Mutating a minibinder against a bacterial methylated-DNA--protein-cysteine methyltransferase

A phenylalanine near the start of a helix was the landmark of this site on the bacterial DNA repair enzyme methylated-DNA--protein-cysteine methyltransferase. Around it lay a nonpolar patch bordered by charged side chains. All structures and binding outcomes here were computed, not measured.

Target sequence: MLVKGFYHSPLGKITILGDDQAILGVWFDRQKHFGANYDLNDVPEQDTPVVEQAKNWLDEYFSGRRPAISQLSLAPDVTDFRQQVLNVLQTIPYGKTMTYKEIAEEISRKHDGKFVSPRAVGGAVGHNPISIIIPCHRVVGSDGNLTGYAGGIDRKIQLLNSEGVSCDGKKQTLKA

Starting binder, 78 residues: SIENMTPAEIAADRAKTRRQHARMRQDIANARAVFEAAGGGSPELLREVLTLQSDLAMQLMFSRERNAPQDETLRRQQ

Modelled complex:
Amino acid sequence: MLVKGFYHSPLGKITILGDDQAILGVWFDRQKHFGANYDLNDVPEQDTPVVEQAKNWLDEYFSGRRPAISQLSLAPDVTDFRQQVLNVLQTIPYGKTMTYKEIAEEISRKHDGKFVSPRAVGGAVGHNPISIIIPCHRVVGSDGNLTGYAGGIDRKIQLLNSEGVSCDGKKQTLKA
Amino acid sequence: SIENMTPAEIAADRAKTRRQHARMRQDIANARAVFEAAGGGSPELLREVLTLQSDLAMQLMFSRERNAPQDETLRRQQ
């Protein structure tokens, strides 16, 4: 049975989707690809243990702590390739970044040197259904360009700043 | 793990994958139609088409990797 919960973050309202086992989605209000392929209108609001665990994790994160992703059970409903990208995202430490190219190279290395398209990595990053917890905000272009964020570039800057990563808001880049 | 799936679980997994691939192909078709309807010159719309095409190409490759253990499992159960 699917349930949803709402979390009021410093960056706006967050919708959490879960079943009885795992978190399936975390979205900022009005973000790109909100709800993924789910129809959230029919999902009842209920503060189950899974939803409550996600809220507690977000409390720790927004307080400036570094809660471990492994405290949560995550089940994003994505393709095989997108899952590979999300797995690499989960390895990016708090306050660090990776480029789309570096993510592609890591997946290639784990798969016998198979070619991995950085453009396709970008698509997978942009369709991440579990914002913040799977840290797609930590992905940047090779020149430090922030490029984009499903939650909007301003939220990306604020998340990075809260993690100690300095950004130039006008240029939409990391600061040197 | 994938190696330990029953034939019924393999069939369900493959059906899900087929639906995913069909949706991806439809998304590409829709994005191409938008790009062409806009005159075919928008760099932003072209980038969207290319991104979706690259995503499908990667998914087809990784889907084949997933299917190889399942094929062996089904063969051994004959």

The binder laid its second helix across that landmark, the target's Phe81, while its first helix reached the target's Asp77. Each candidate was made from, and compared with, the best design so far, the incumbent.

The first candidate was M58N/F62L/R66Y. The binder's Met58 and Phe62 had both rested on the target's Phe81, and its Arg66 had paired with the target's Asp80. With these mutations present, the predicted hold loosened drastically. No reliable pose emerged. Disturbing the nonpolar center was a plausible cause, but the three effects could not be separated.

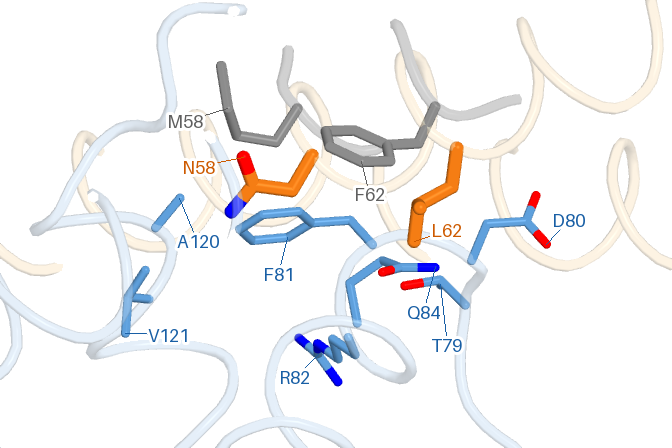
F62L and M58N overlaid on the earlier pose near the target's Asp80, Phe81 and Ala120, with old side chains gray, new ones orange and target residues blue. The close-ups each come from a single predicted structure, whose polar contacts are dashed; the description keeps to bonds found in a majority of the models.

Next came T51V/F62Y/E65K. Thr51 had touched the target's Arg119, Phe62 its Phe81, Gln84, Ile107 and His111, and Glu65 its His111 and Lys114. The combination left a far weaker predicted binder, without a dependable pose. Lysine facing lysine may have been repulsive, and the tyrosine hydroxyl may have fitted poorly, though neither was tested alone.

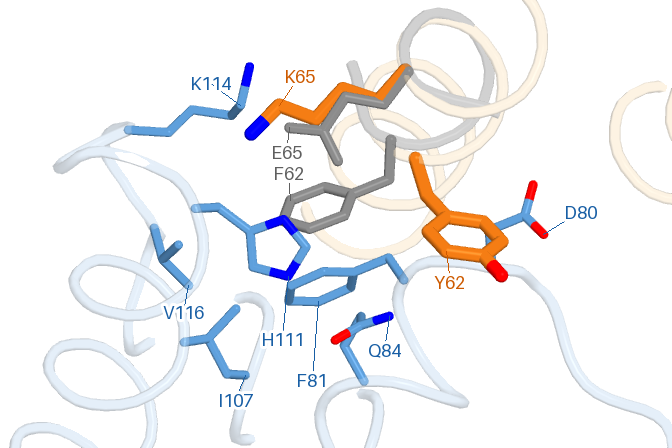
F62Y and E65K overlaid on the earlier pose near the target's Phe81, His111 and Lys114.

M61W replaced a methionine that lay against the target's Lys114. This variant gave a large loss of predicted affinity, and its placement was uncertain. The rigid indole was perhaps too bulky beside that target loop.

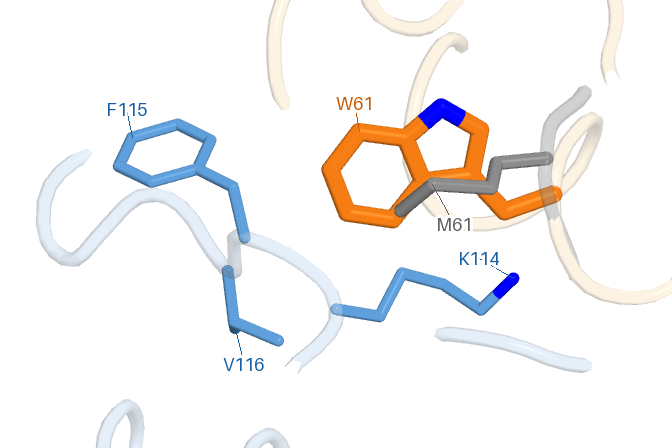
M61W overlaid on the earlier pose beside the target's Lys114, Phe115 and Val116.

M58V shortened the side chain that spanned the target's Phe81, Val116, Ser117 and Ala120. It greatly weakened the modelled interaction, and no convincing pose remained. Being nonpolar was apparently not enough: valine lacks methionine's reach, and its branching suits a helix less well.

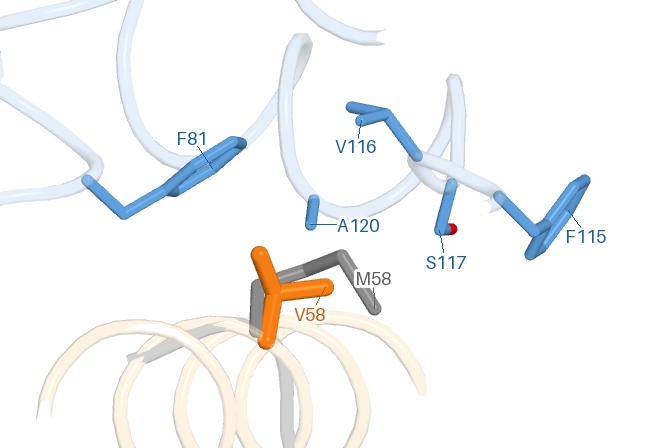
M58V with the target's Phe81, Val116, Ser117 and Ala120.

E65D took one methylene from the glutamate that hydrogen bonded to the target's His111 and formed a salt bridge with its Lys114. Predicted affinity turned out lower. Asp65 made no lasting target contact, and the binder's Gln59 lost a hydrogen bond to the target's Thr79, although Met58 gained contact with the target's Phe115. The charge probably needed glutamate's length to reach its partners.

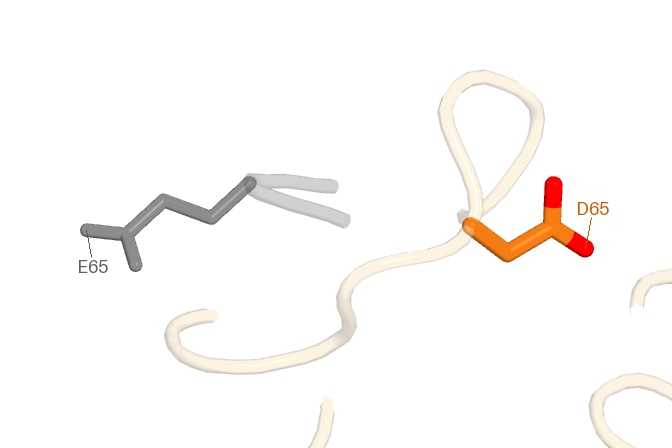
E65D with the old binder overlaid on the new pose and no target residue near enough to draw.

F62H changed the ring that sat among the target's Phe81, Gln84, Ile107 and His111. With histidine there, the computed hold slackened sharply, leaving no trustworthy pose. A smaller, polar ring presumably filled this largely nonpolar niche poorly.

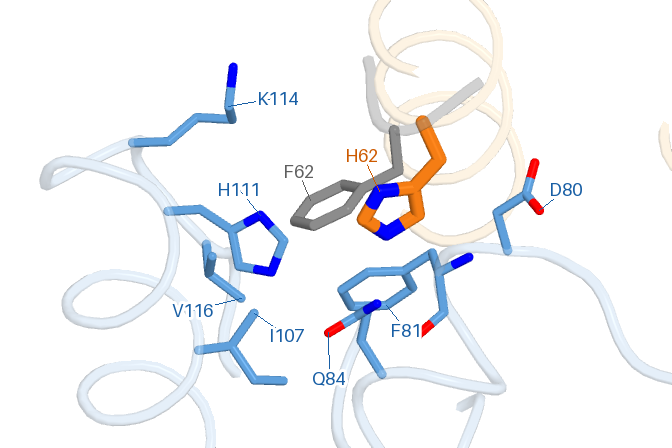
F62H overlaid on the earlier pose among the target's Phe81, Gln84, Ile107 and His111.

K16R, on the first helix, altered a lysine that formed a salt bridge with the target's Asp77. It made for a stronger predicted binder and became the incumbent. Arg16 kept the same bridge, and its guanidinium group may have engaged the carboxylate more fully than lysine's amine did.

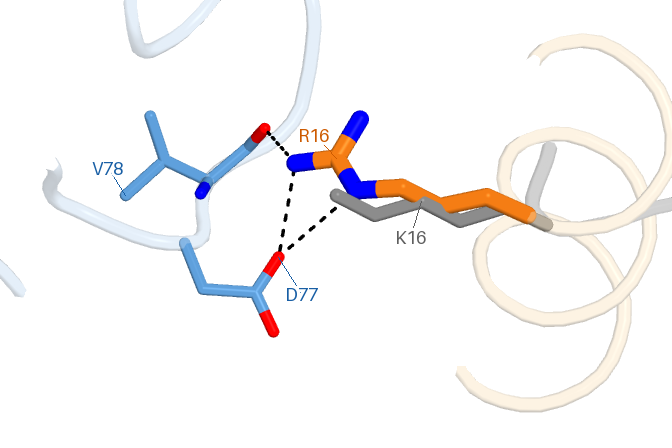
K16R beside the target's Asp77 and Val78.

M61R put a positive charge where methionine had leaned on the target's Lys114. The predicted result was a steep drop in affinity. The binder adopted a different pose, with Arg61 bridging to the target's Asp80, previously the partner of the binder's Arg66. The new charge may have drawn the helix out of position.

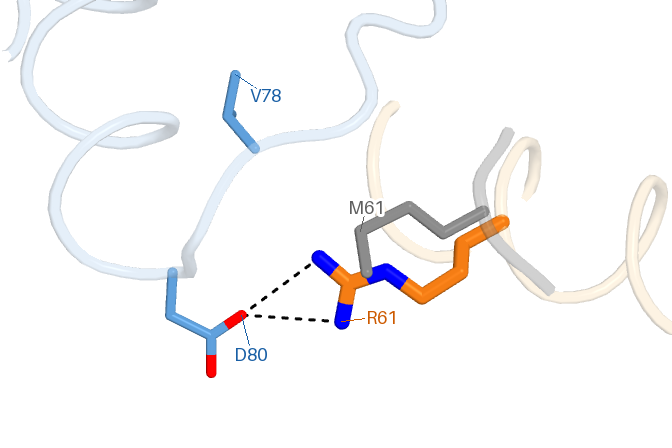
M61R near the target's Val78 and Asp80, with the old binder overlaid on the new pose.

M24I changed a first-helix residue that only grazed the target's Thr79. It weakened the predicted interaction severely. Ile24 grazed Thr79 too, so the contacts did not explain the result. Packing within the binder might have suffered.

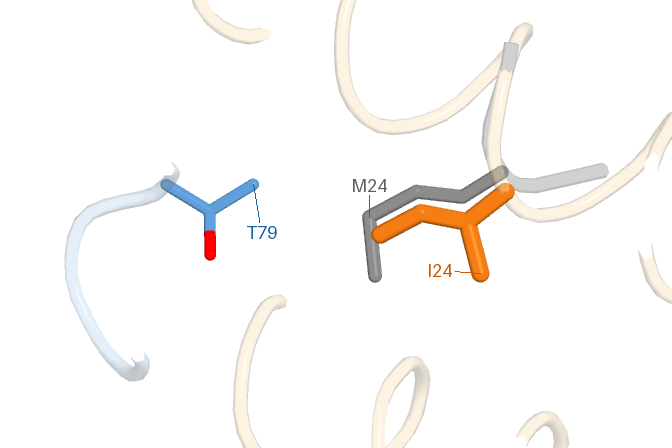
M24I next to the target's Thr79.

R16M/R23H/F62Q altered the bridge to the target's Asp77, a faint contact with its Asn37, and the ring on its Phe81 patch, which by now also touched Val116. Computed affinity came out much lower, with no credible pose. Losing a charge pair and an aromatic anchor could both have contributed.

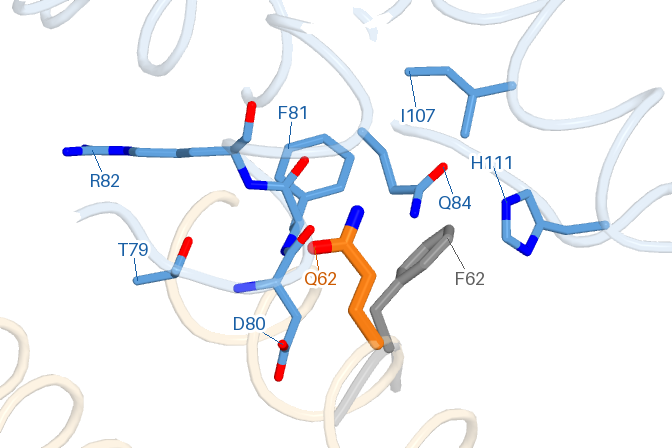
F62Q overlaid on the earlier pose near the target's Phe81, Gln84, Ile107 and His111.

F62I exchanged that same ring on the target's Phe81 patch for a branched aliphatic side chain. Given isoleucine, the predicted grip was far looser, and the binder could not be placed reliably. The niche seemed to need a broad, flat surface as well as hydrophobicity.

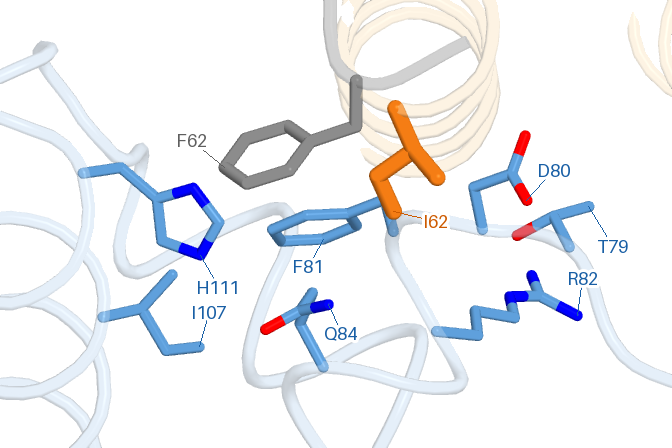
F62I overlaid on the earlier pose by the target's Phe81, Gln84 and Ile107.

F62W enlarged the ring that touched the target's Phe81, Gln84, Ile107, His111 and Val116. It left the binder weaker in the prediction, though still docked. Trp62 kept all but Val116 and added the target's Asp80 and Lys114, while the binder's Arg23 settled against the target's Asn37. Hydrogen bonds from the binder's Gln59 to Asp80 and Glu65 to His111 disappeared. The indole probably offered suitable chemistry in slightly too large a shape.

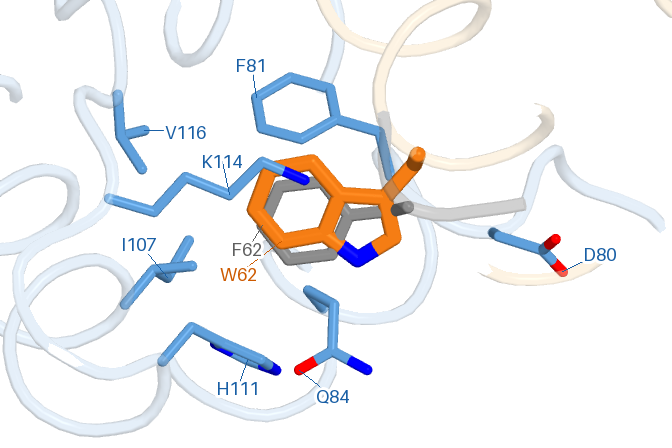
F62W among the target's Asp80, Phe81, Gln84, Ile107, His111 and Lys114.

R47M replaced an arginine that just brushed the target's Arg119. This variant gained predicted affinity and took over as incumbent, carrying K16R along. Met47 packed against Arg119, likely swapping charge repulsion for contact with the arginine's hydrocarbon stem. The two hydrogen bonds lost with F62W vanished here too, suggesting that neither was essential.

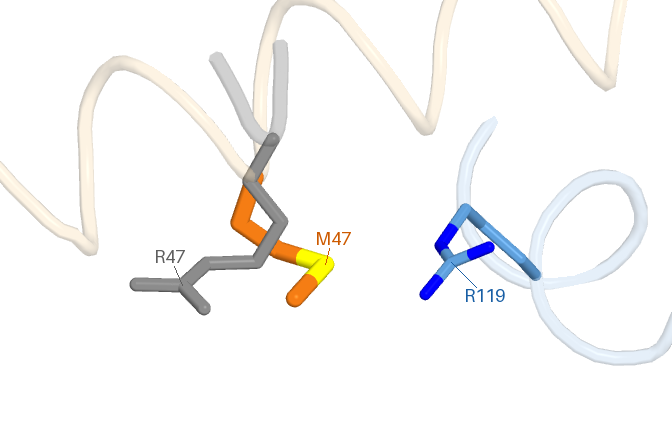
R47M beside the target's Arg119.

M61R was then tried on this incumbent, where Met61 still rested on the target's Lys114. It badly weakened the modelled interaction, this time yielding no reliable pose. A positive charge near the target's lysine and the binder's own Arg66 may have been hard to accommodate.

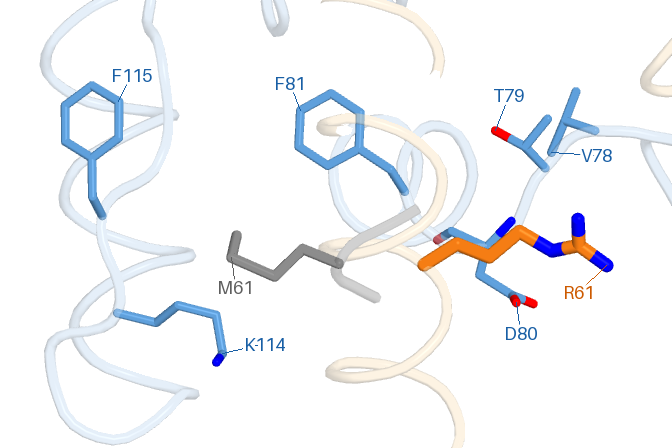
M61R overlaid on the earlier pose near the target's Asp80, Phe81, Lys114 and Phe115.

M47E put an acid in place of the methionine lying on the target's Arg119. Predicted affinity fell. Glu47 did form a salt bridge with Arg119, and the Gln59 and Glu65 hydrogen bonds returned, but the binder's Arg16 lost a bond to the backbone of the target's Val78. A probably exposed charge pair, competing with water, seemed worth less than nonpolar packing.

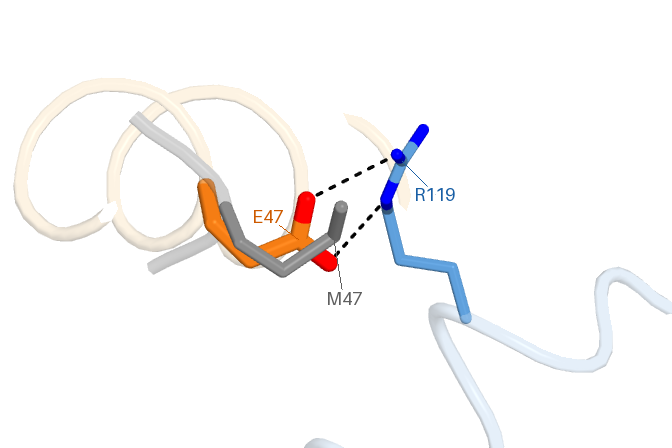
M47E beside the target's Arg119.

S54D changed a small serine nestled against the target's Arg119 and Ala120. With aspartate present, the expected hold loosened. Asp54 bridged to Arg119 and hydrogen bonded to the target's Ser117, and the same two bonds from Gln59 and Glu65 reappeared. However, the binder's Met58 left Ala120, and its Arg16 and Gln20 both lost the target's Val78 backbone. The short acid may have shifted the binder to satisfy its own contacts.

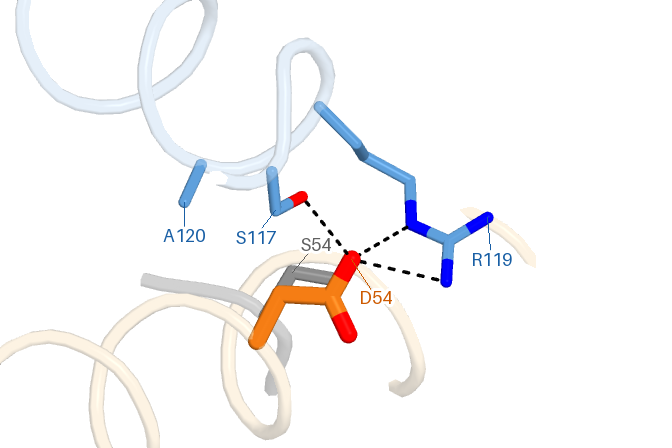
S54D with the target's Ser117, Arg119 and Ala120.

S54E put a longer acid at that serine's place against the target's Arg119 and Ala120. It left a binder predicted to be about equally good, so the incumbent stayed. Glu54 also engaged the target's Ser117 and Arg119, and Arg66 packed closer to the target's Asp80, but the binder's Leu50 lost contact with Arg119. The extra length perhaps spared the other contacts, with gains and losses roughly cancelling.

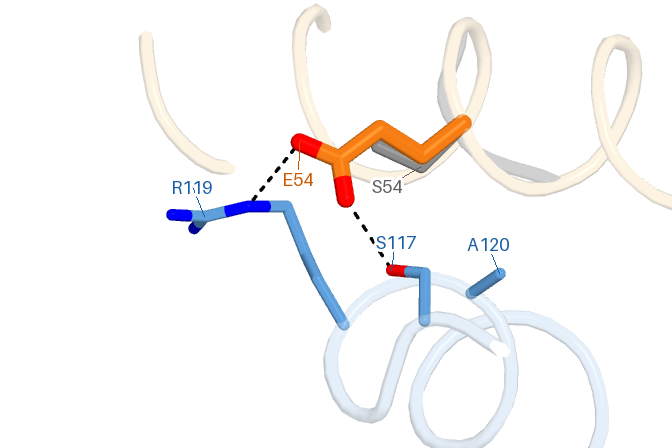
S54E with the target's Ser117, Arg119 and Ala120.

M61R/R66L/P69A changed the methionine on the target's Lys114, the arginine paired with its Asp80, and a proline with no lasting target contact. The variant showed a gain in predicted affinity and became the incumbent. Arg61 hydrogen bonded to the backbone of the target's Phe115, Leu66 only skimmed Asp80, and Ala69 stayed clear. The binder's Gln20 gained a bond to the target's Asp77, while Met58 lost the target's Ser117 and Phe62 its Ile107. Since M61R alone had twice fared badly, its companions evidently mattered. Removing Arg66 may have eased crowding of positive charge, or alanine may have relaxed the helix end, but neither was isolated.

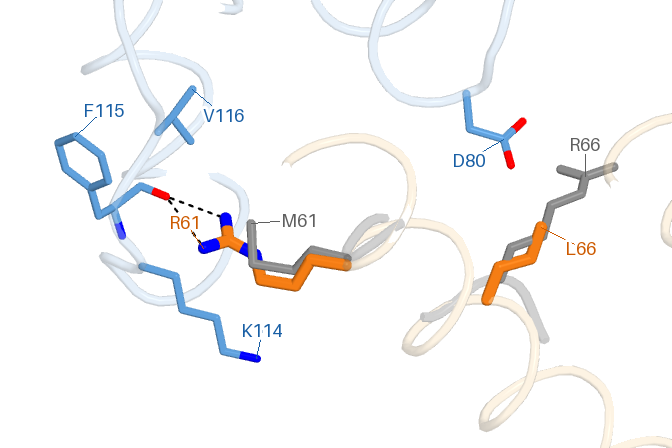
M61R and R66L near the target's Asp80, Lys114, Phe115 and Val116.

That candidate was the best overall. It carried K16R/R47M/M61R/R66L/P69A and was predicted to bind far better than the start, with a confidently modelled interface.

Final binder: SIENMTPAEIAADRARTRRQHARMRQDIANARAVFEAAGGGSPELLMEVLTLQSDLAMQLRFSRELNAAQDETLRRQQ

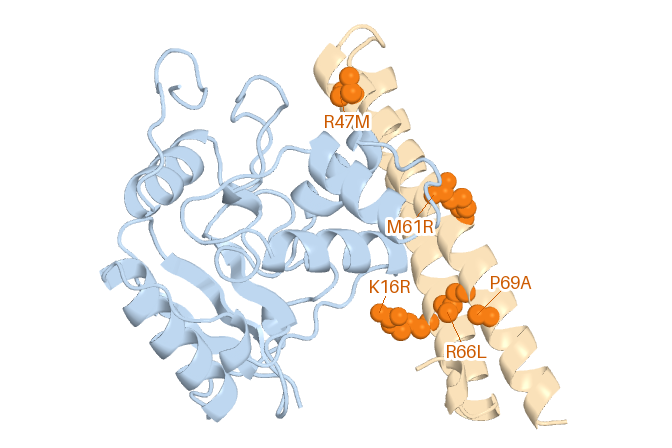
The whole final complex, with the target pale blue, the binder pale orange and side chains that differ from the start as orange spheres.

The predictions favored a nonpolar center on the target's Phe81, supplied by the binder's long Met58 and aromatic Phe62. Every candidate that changed either did worse. Beside them, the binder's Gln59 hydrogen bonded to the target's Thr79 and the backbone of Asp80 and Phe81, and its Asp55 paired with the target's Arg82, though neither was varied.

Around that center, the predictions favored arginine at binder position 16 for the target's Asp77, and glutamate's reach at 65 for its Lys114. The target's Arg119 was best met by packing from the binder's Met47, Leu50 and Thr51, with serine or glutamate at 54. The things to avoid were valine at 58, smaller, more polar or bulkier rings at 62, aspartate at 54 or 65, a charge at 47, isoleucine at 24 and tryptophan at 61. Arginine at 61 was favored only alongside Leu66 and Ala69, and a new salt bridge was never by itself a sign of better predicted binding.